Q: The target is a PAS domain-containing protein from Rhodospirillales.

Target sequence: MPVWTRIEQNKSPMVRMLHAWWMTHRGPSGIPDRRDLDPAALRAVLPNLFISDVEPAPFRIRYRLVGTKAVRTIGFDITGRYLDELLTGQPEVPWLDHYRTVYDSREPLLGSVVVPAKSGGTFAYEFGLFPLTQGGTAVAQIAAVEDYFDFDLTAAQLIAQPPGSRGTGSSGEDR

Starting minibinder: MTEEEKLVKFIQEEIENFAKTGAPPPAIRVYYEFVKKQAKKEFPNLSDEIIEKHAKEEFNKFIEWLKSR

Computed backbone of the complex, before any changes:
Amino acid sequence: MPVWTRIEQNKSPMVRMLHAWWMTHRGPSGIPDRRDLDPAALRAVLPNLFISDVEPAPFRIRYRLVGTKAVRTIGFDITGRYLDELLTGQPEVPWLDHYRTVYDSREPLLGSVVVPAKSGGTFAYEFGLFPLTQGGTAVAQIAAVEDYFDFDLTAAQLIAQPPGSRGTGSSGEDR
Amino acid sequence: MTEEEKLVKFIQEEIENFAKTGAPPPAIRVYYEFVKKQAKKEFPNLSDEIIEKHAKEEFNKFIEWLKSR
């Protein structure tokens, strides 16, 4: 799966928007601080945004904020879960290594994922990973965005219950 | 194999193929819709209701497995 460091290869408006924000909000450390992320300025990105904590020793990534569209597209809320707990066997895309690269380089990492279906079609999306400080100079968090392009669900499809949920029978105080 | 058994195998193989792209599993519902679309093409003689039923069952197993980890 290809990755790159230059935005010119990304077609995603959401990846480009987060990248532009990242480039213009670099602080004295050379990267933006999480506390400067204004939700209003990035409204179009927020539904597809993931923010994770970096734990450096051992290196682990823990989801702290997951956008509402991302929750619906996954089918359950992964907030508080570790990336390594959600890996499926031995994945072909080295996600943990991608996050480590961002942590070590202090630079964004951009790319695409392509899933060639056995039926001959393809499922593909673009992503961006962006390092952030949080009150210090270390990379404390990584912001991620994913754009699903041709597989972007309609609002009606995303409002509908995910495959793992049934009906409205529970009074749903799920938060 | 019956057509429904072939459909179930098709869905399972597509889920396994998706799982190999790794985590996080950020697009399960999006991929579920993609697999349903592909299944309608591959199994034109099966009703949409039969395809929906089996796709829900197989994707629910995958989601529940992820939640339990």
């Amino acid at each position: 799966m290809p990755v790159w460091t230059r935005i010119e290869q990304n077609k995603s408006p959401m990846v480009r928007m987060l990248h532009a924000w990242w480039m213009t909000h670099r602080g004295p450390s050379g990267i933006p601080d999480r506390r400067d992320l204004d939700p209003a300025a990035l409204r179009a990105v927020l539904p597809n945004l993931f923010i994770s904590d970096v734990e450096p020793a051992p290196f682990r990534i823990r989801y702290r904020l997951v956008g509402t569209k991302a929750v619906r597209t996954i089918g359950f809320d992964i907030t508080g879960r570790y990336l390594d707990e959600l890996l499926t066997g031995q994945p072909e895309v080295p996600w943990l290594d991608h996050y480590r690269t961002v942590y070590d380089s202090r630079e964004p990492l951009l790319g695409s994922v392509v899933v060639p279906a056995k039926s001959g079609g393809t499922f593909a999306y673009e992503f961006g990973l962006f390092p952030l400080t949080q009150g210090g100079t270390a990379v404390a968090q990584i912001a991620a965005v994913e754009d699903y392009f041709d597989f972007d669900l309609t609002a009606a499809q995303l409002i509908a219950q995910p495959p793992g949920s049934r009906g409205t029978g529970s009074s749903g105080e799920d938060r | 194999m019956t057509e429904e058994e072939k459909l179930v195998k098709f869905i399972q193989e597509e889920i396994e193929n998706f799982a190999k792209t790794g985590a996080p599993p950020p697009a399960i519902r999006v991929y579920y819709e993609f697999v349903k679309k592909q299944a309608k093409k591959e199994f034109p003689n099966l009703s949409d209701e039969i395809i929906e039923k089996h796709a829900k069952e197989e994707f629910n197993k995958f989601i529940e497995w992820l939640k339990s980890r």

A: All structures and outcomes here are computed predictions, with no experimental test behind them.

Q: With the starting design as the template, what do the binder swaps P26->E, in the loop after helix 1, and I28->E, in helix 2, do?

A: Computed binding goes down sharply. In the template, binder P26 rests against target F50 and hydrogen-bonds through its backbone to target Y148, while I28 grazes target T73 and I74. The candidate cannot be placed reliably. Negative charge may suit this largely nonpolar patch poorly, but neither swap can be blamed alone.

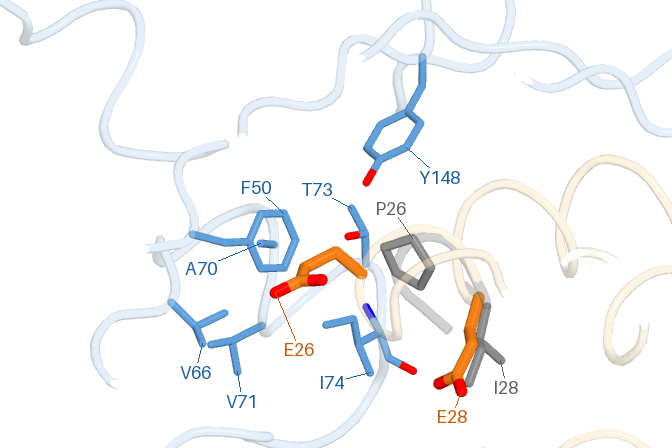
P26->E and I28->E laid onto the earlier pose near target F50, I74 and Y148, with old side chains gray, new ones orange and target residues blue. The close-ups each come from a single predicted structure, whose polar contacts are dashed; the discussion ignores those that don't recur across predictions.

Q: What about P25->E, in the same loop?

A: It underperforms in silico by a wide margin. Binder P25 touches target L86, and with glutamate no dependable binding arrangement emerges. Burying a charge beside leucine is probably costly.

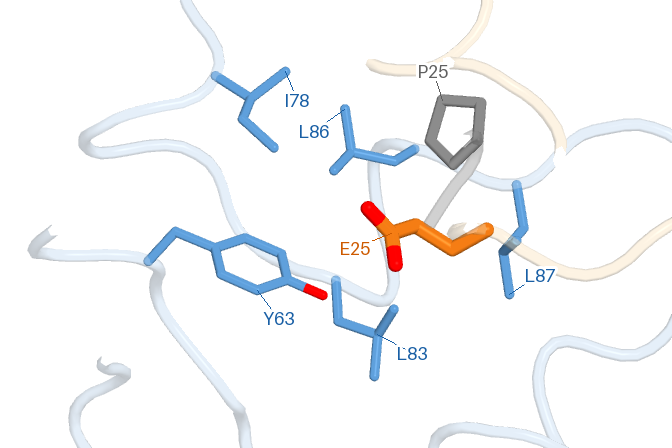
P25->E beside target Y63, I78 and L86.

Q: And I28->M, in helix 2?

A: Predicted binding is about the same, so the template stays. Isoleucine only brushes target T73 and I74, and methionine finds no lasting partner. Binder F18, P25 and A27 gain contacts with target F123, I74 and Y125, respectively, without a net benefit.

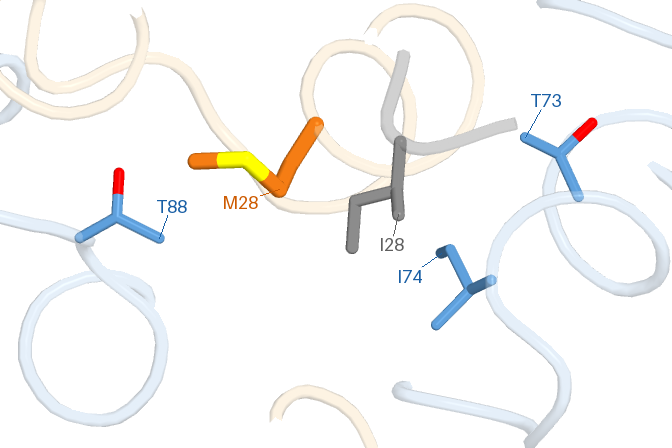
I28->M near target T73, I74 and T88.

Q: How does Q38->R, further along helix 2, fare?

A: The modelled interaction gets weaker. Glutamine hydrogen-bonds to target S119, whereas the arginine candidate has no trustworthy placement. The longer, charged side chain may fit poorly against that target loop.

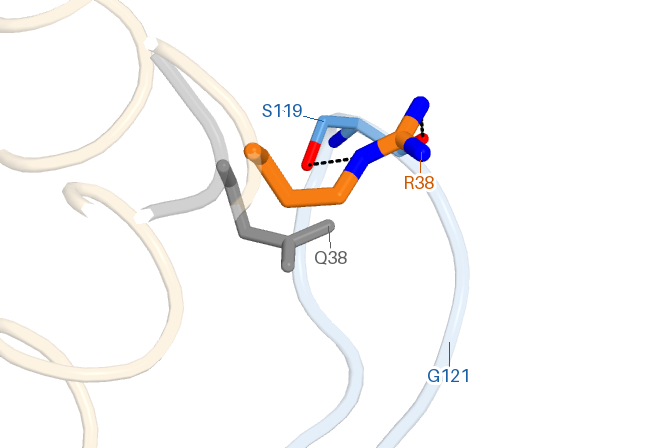
Q38->R beside target S119 and G121.

Q: What happens with A23->L in the loop and R29->L in helix 2?

A: Computed binding holds roughly level, and neither is kept. Binder A23 hardly reaches target L87 and W95, while leucine meets target V115 and Y125. At binder position 29, leucine retains the backbone hydrogen bond and contact with target T73, but trades target P162 and a bond to Q157 for G75 and I159. The swaps could be neutral or cancel out.

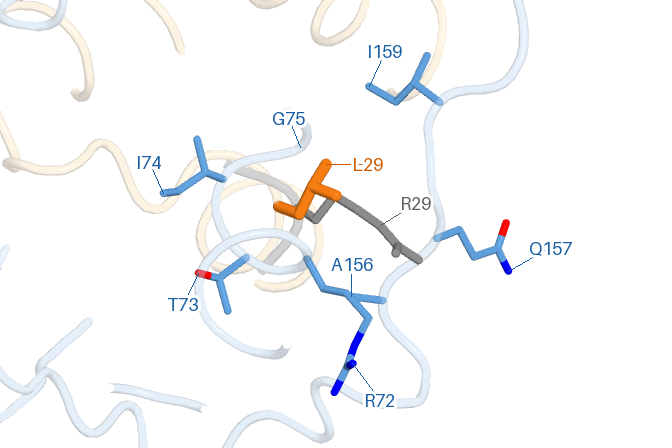
R29->L among target T73, G75, Q157 and I159.

Q: And P26->R in the loop with F34->D in helix 2?

A: The pair is predicted to diminish binding. In the template, P26 engages target F50 and Y148, and F34 lies against target A117, T122, F123 and F151. The candidate's position is uncertain. Both swaps replace nonpolar rings with charges, so either could be responsible.

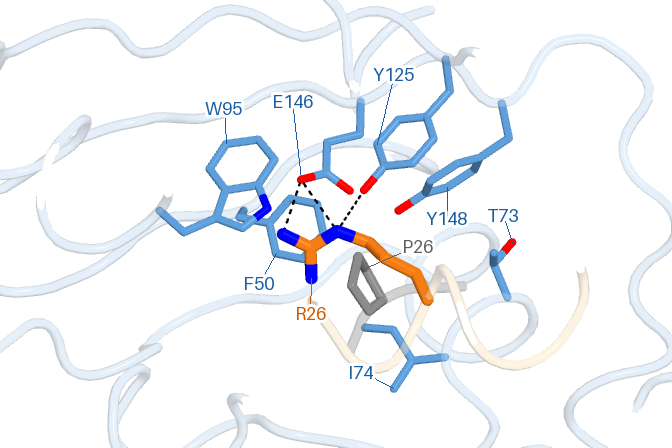
P26->R near target F50, E146 and Y148.

Q: What does Y31->E do in helix 2?

A: Computed binding goes down. Tyrosine leans on target V115 and F123, and the glutamate candidate finds no convincing fit. That hydrophobic surface probably prefers a ring to a carboxylate.

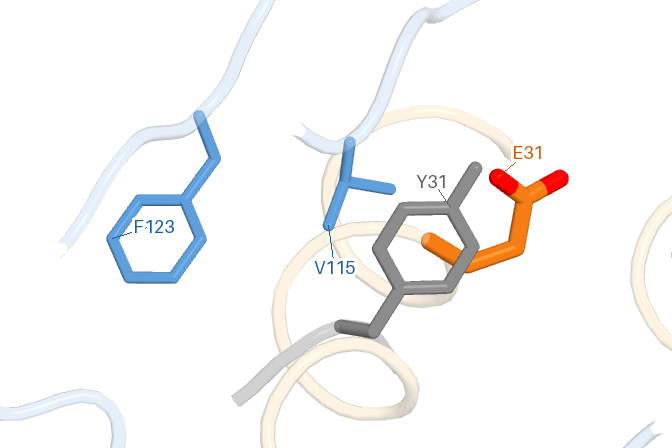
Y31->E beside target V115 and F123.

Q: How about A27->P, just before helix 2?

A: The modelled interaction gets much stronger, and this candidate becomes the template. Alanine touches target F123, while proline settles against target Y125 and Y148. The binder shifts: its F18, A23 and P24 gain target V115, W95 and L86, respectively, while its T21, P25 and I63 lose target V115, L86 and F76. Proline plausibly stiffens the loop while offering the tyrosines a ring to stack against.

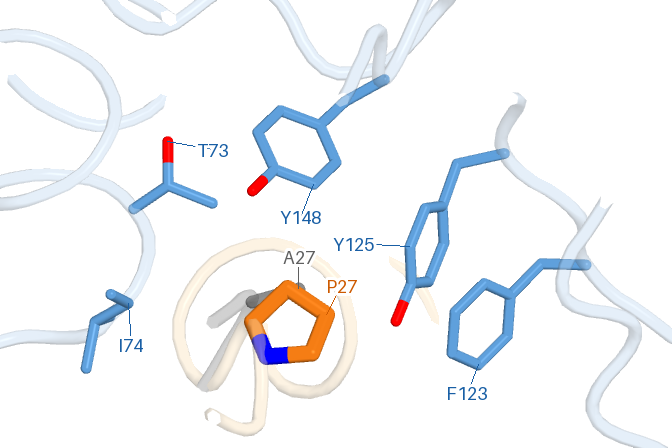
A27->P among target F123, Y125 and Y148.

Q: What does F34->Q, in helix 2, do to this template?

A: It underperforms in silico. Of phenylalanine's partners, target A117, T122, F123 and F151, glutamine keeps only F123. Binder V30 also loses target Y148, and binder Q38 its bond to target S119. New polar links to target K118 and R81 apparently cannot replace the ring's broad coverage.

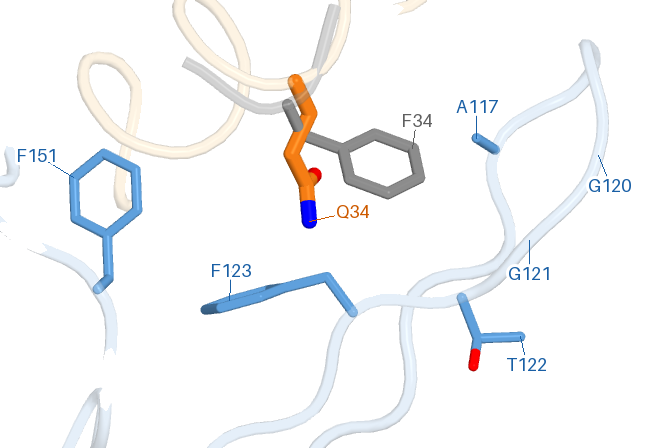
F34->Q near target A117, T122, F123 and F151.

Q: And P25->V, in the loop?

A: Computed binding drops steeply. Valine touches the same target residues as proline, F50, Y63, I74 and I78, so those contacts do not explain it. Despite gains elsewhere, binder A23 loses target W95, and binder P24 loses target L83 and L86. This suggests that proline shapes the loop for its neighbours.

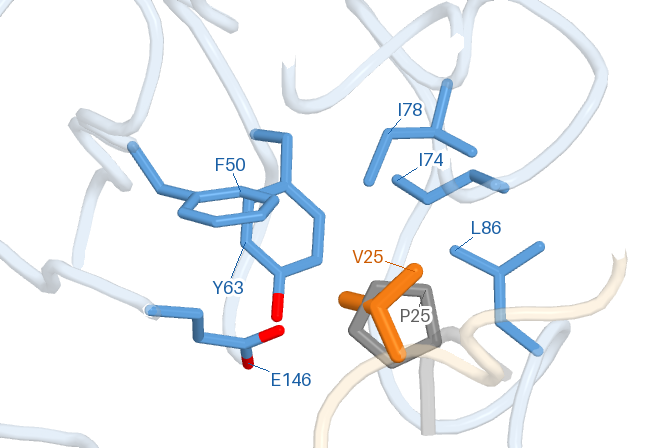
P25->V among target F50, Y63, I74 and I78.

Q: What about the adjacent loop swap, P24->Y?

A: The modelled interaction weakens. Tyrosine keeps proline's contacts with target L83, L86, L87 and W95, and adds a hydrogen bond to the L83 backbone. However, binder A23 moves from target W95 to Y125, which binder P27 loses. The larger ring may push the loop out of place.

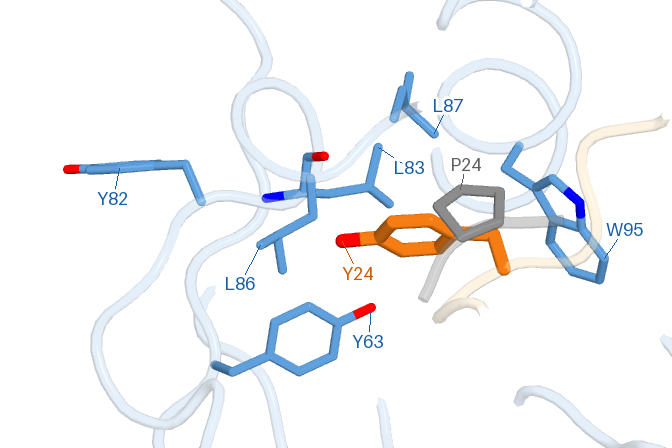
P24->Y beside target L83, L86, L87 and W95.

Q: How does P25->M fare in that loop?

A: It is predicted to diminish binding greatly. Methionine keeps target I74 and I78 and reaches L86, but gives up the target's aromatic F50 and Y63. Binder P24 again loses target L83 and L86. Since glutamate, valine and methionine all fall far short, proline's geometry seems to matter beyond its hydrophobicity.

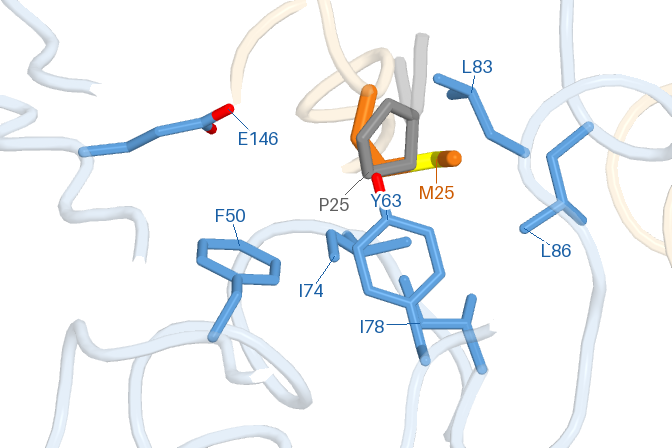
P25->M near target F50, Y63, I74, I78 and L86.

Q: And F34->D by itself, in helix 2?

A: This candidate heavily underperforms in silico. The ring that covers target A117, T122, F123 and F151 is gone, and no reliable complex emerges. As with glutamine, a polar group seems a poor substitute, and charge probably adds to the cost.

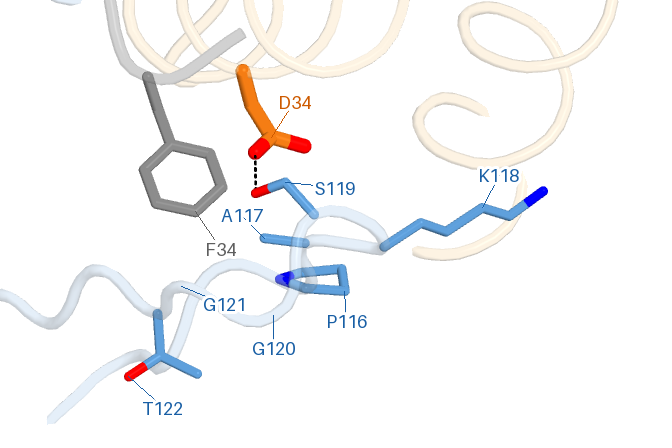
F34->D near target A117, G121 and T122.

Q: What comes of E52->D, in helix 3?

A: Computed binding goes up, and the swap joins the template. Neither glutamate nor the shorter aspartate touches the target consistently, and binder F34 loses its contact with target T122. The contacts leave this gain unexplained.

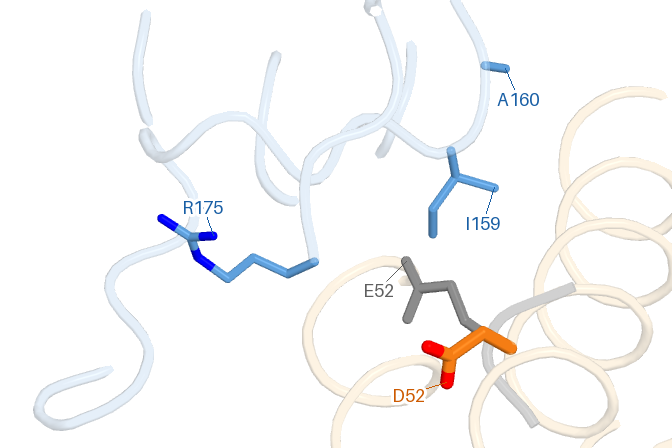
E52->D with target I159, A160 and R175.

Q: What about T21->V in helix 1 with Y32->R in helix 2?

A: Together they are predicted to boost binding, and both enter the template. Binder T21 makes a backbone hydrogen bond to target Q90; valine makes one to target W95 instead and sets its nonpolar side chain against target V115. Binder position 32 exchanges a contact with target I159 for a salt bridge to target E173. Elsewhere, binder P27 gains target F123, while binder F18 loses target V115, A117 and F123. Either swap, or both, could supply the benefit.

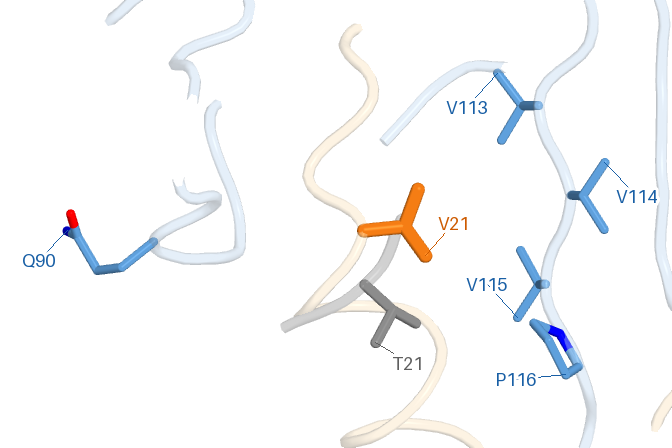
T21->V near target Q90, V113 and V115.

Q: How does W65->H, in helix 3, compare?

A: The modelled interaction gets weaker. Tryptophan rests on target T88, whereas histidine has no persistent contact, and binder V30 loses target L153. The smaller, more polar ring may be unable to cover the same surface.

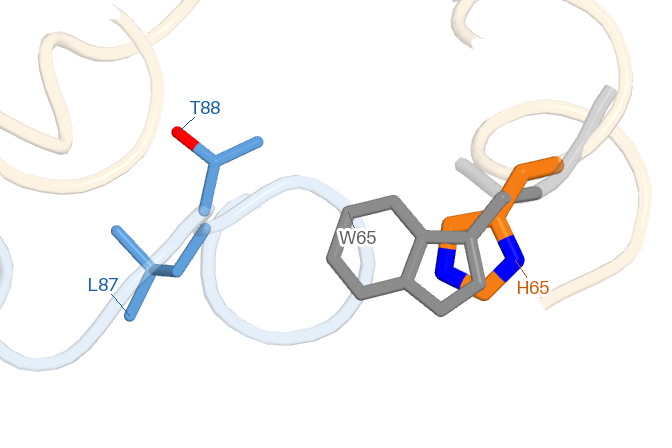
W65->H beside target L87 and T88.

Q: And E14->N in helix 1 with I28->Q in helix 2?

A: The candidate underperforms in silico. Binder E14 touches target A117 and K118 and hydrogen-bonds to the K118 and S119 backbones and the S119 side chain. Asparagine keeps only the K118 backbone bond. Binder Q28 retains isoleucine's backbone bond to target T73 and adds a hydrogen bond and contact with target I74. Losses at position 14 may outweigh those gains, though the effects are not separated.

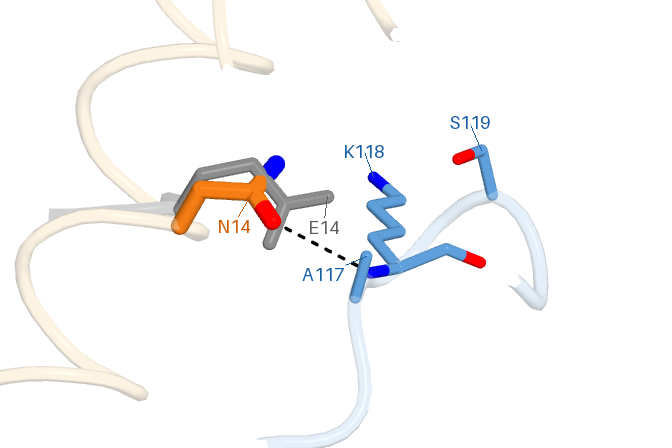
E14->N beside target A117, K118 and S119.

Q: Which design comes out best overall?

A: The one carrying T21->V, A27->P, Y32->R and E52->D, which far outperforms the start in silico.

Its sequence: MTEEEKLVKFIQEEIENFAKVGAPPPPIRVYREFVKKQAKKEFPNLSDEIIDKHAKEEFNKFIEWLKSR

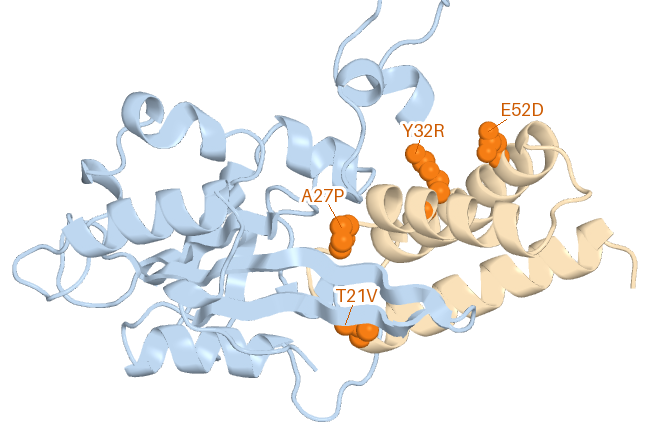
The whole final complex, with the target pale blue, the binder pale orange and side chains that differ from the start as orange spheres.

Q: What does this target want from a binder?

A: The predictions favor a proline-rich loop against its hydrophobic surface. Binder P24 meets target L83, L86, L87 and W95; binder P25 meets target F50, Y63, I74 and I78; and binder P27 meets target F123, Y125 and Y148. In helix 2, they favor aromatic rings at binder positions 31 and 34, which join the binder's nonpolar V30 around target F123. In helix 3, tryptophan at 65 suits target T88.

The favored polar contacts run from binder E14 and Q38 to the target loop around S119, and from the backbone of binder positions 28 and 29 to target T73. Valine at 21 and an arginine at 32 that reaches target E173 are supported only as a pair, and aspartate at 52 helps for no evident reason.

The predictions argue against placing charges on the hydrophobic patches, replacing binder P25 even with another nonpolar residue, crowding position 24 with tyrosine, or trading the rings at 31, 34 and 65 for smaller polar groups.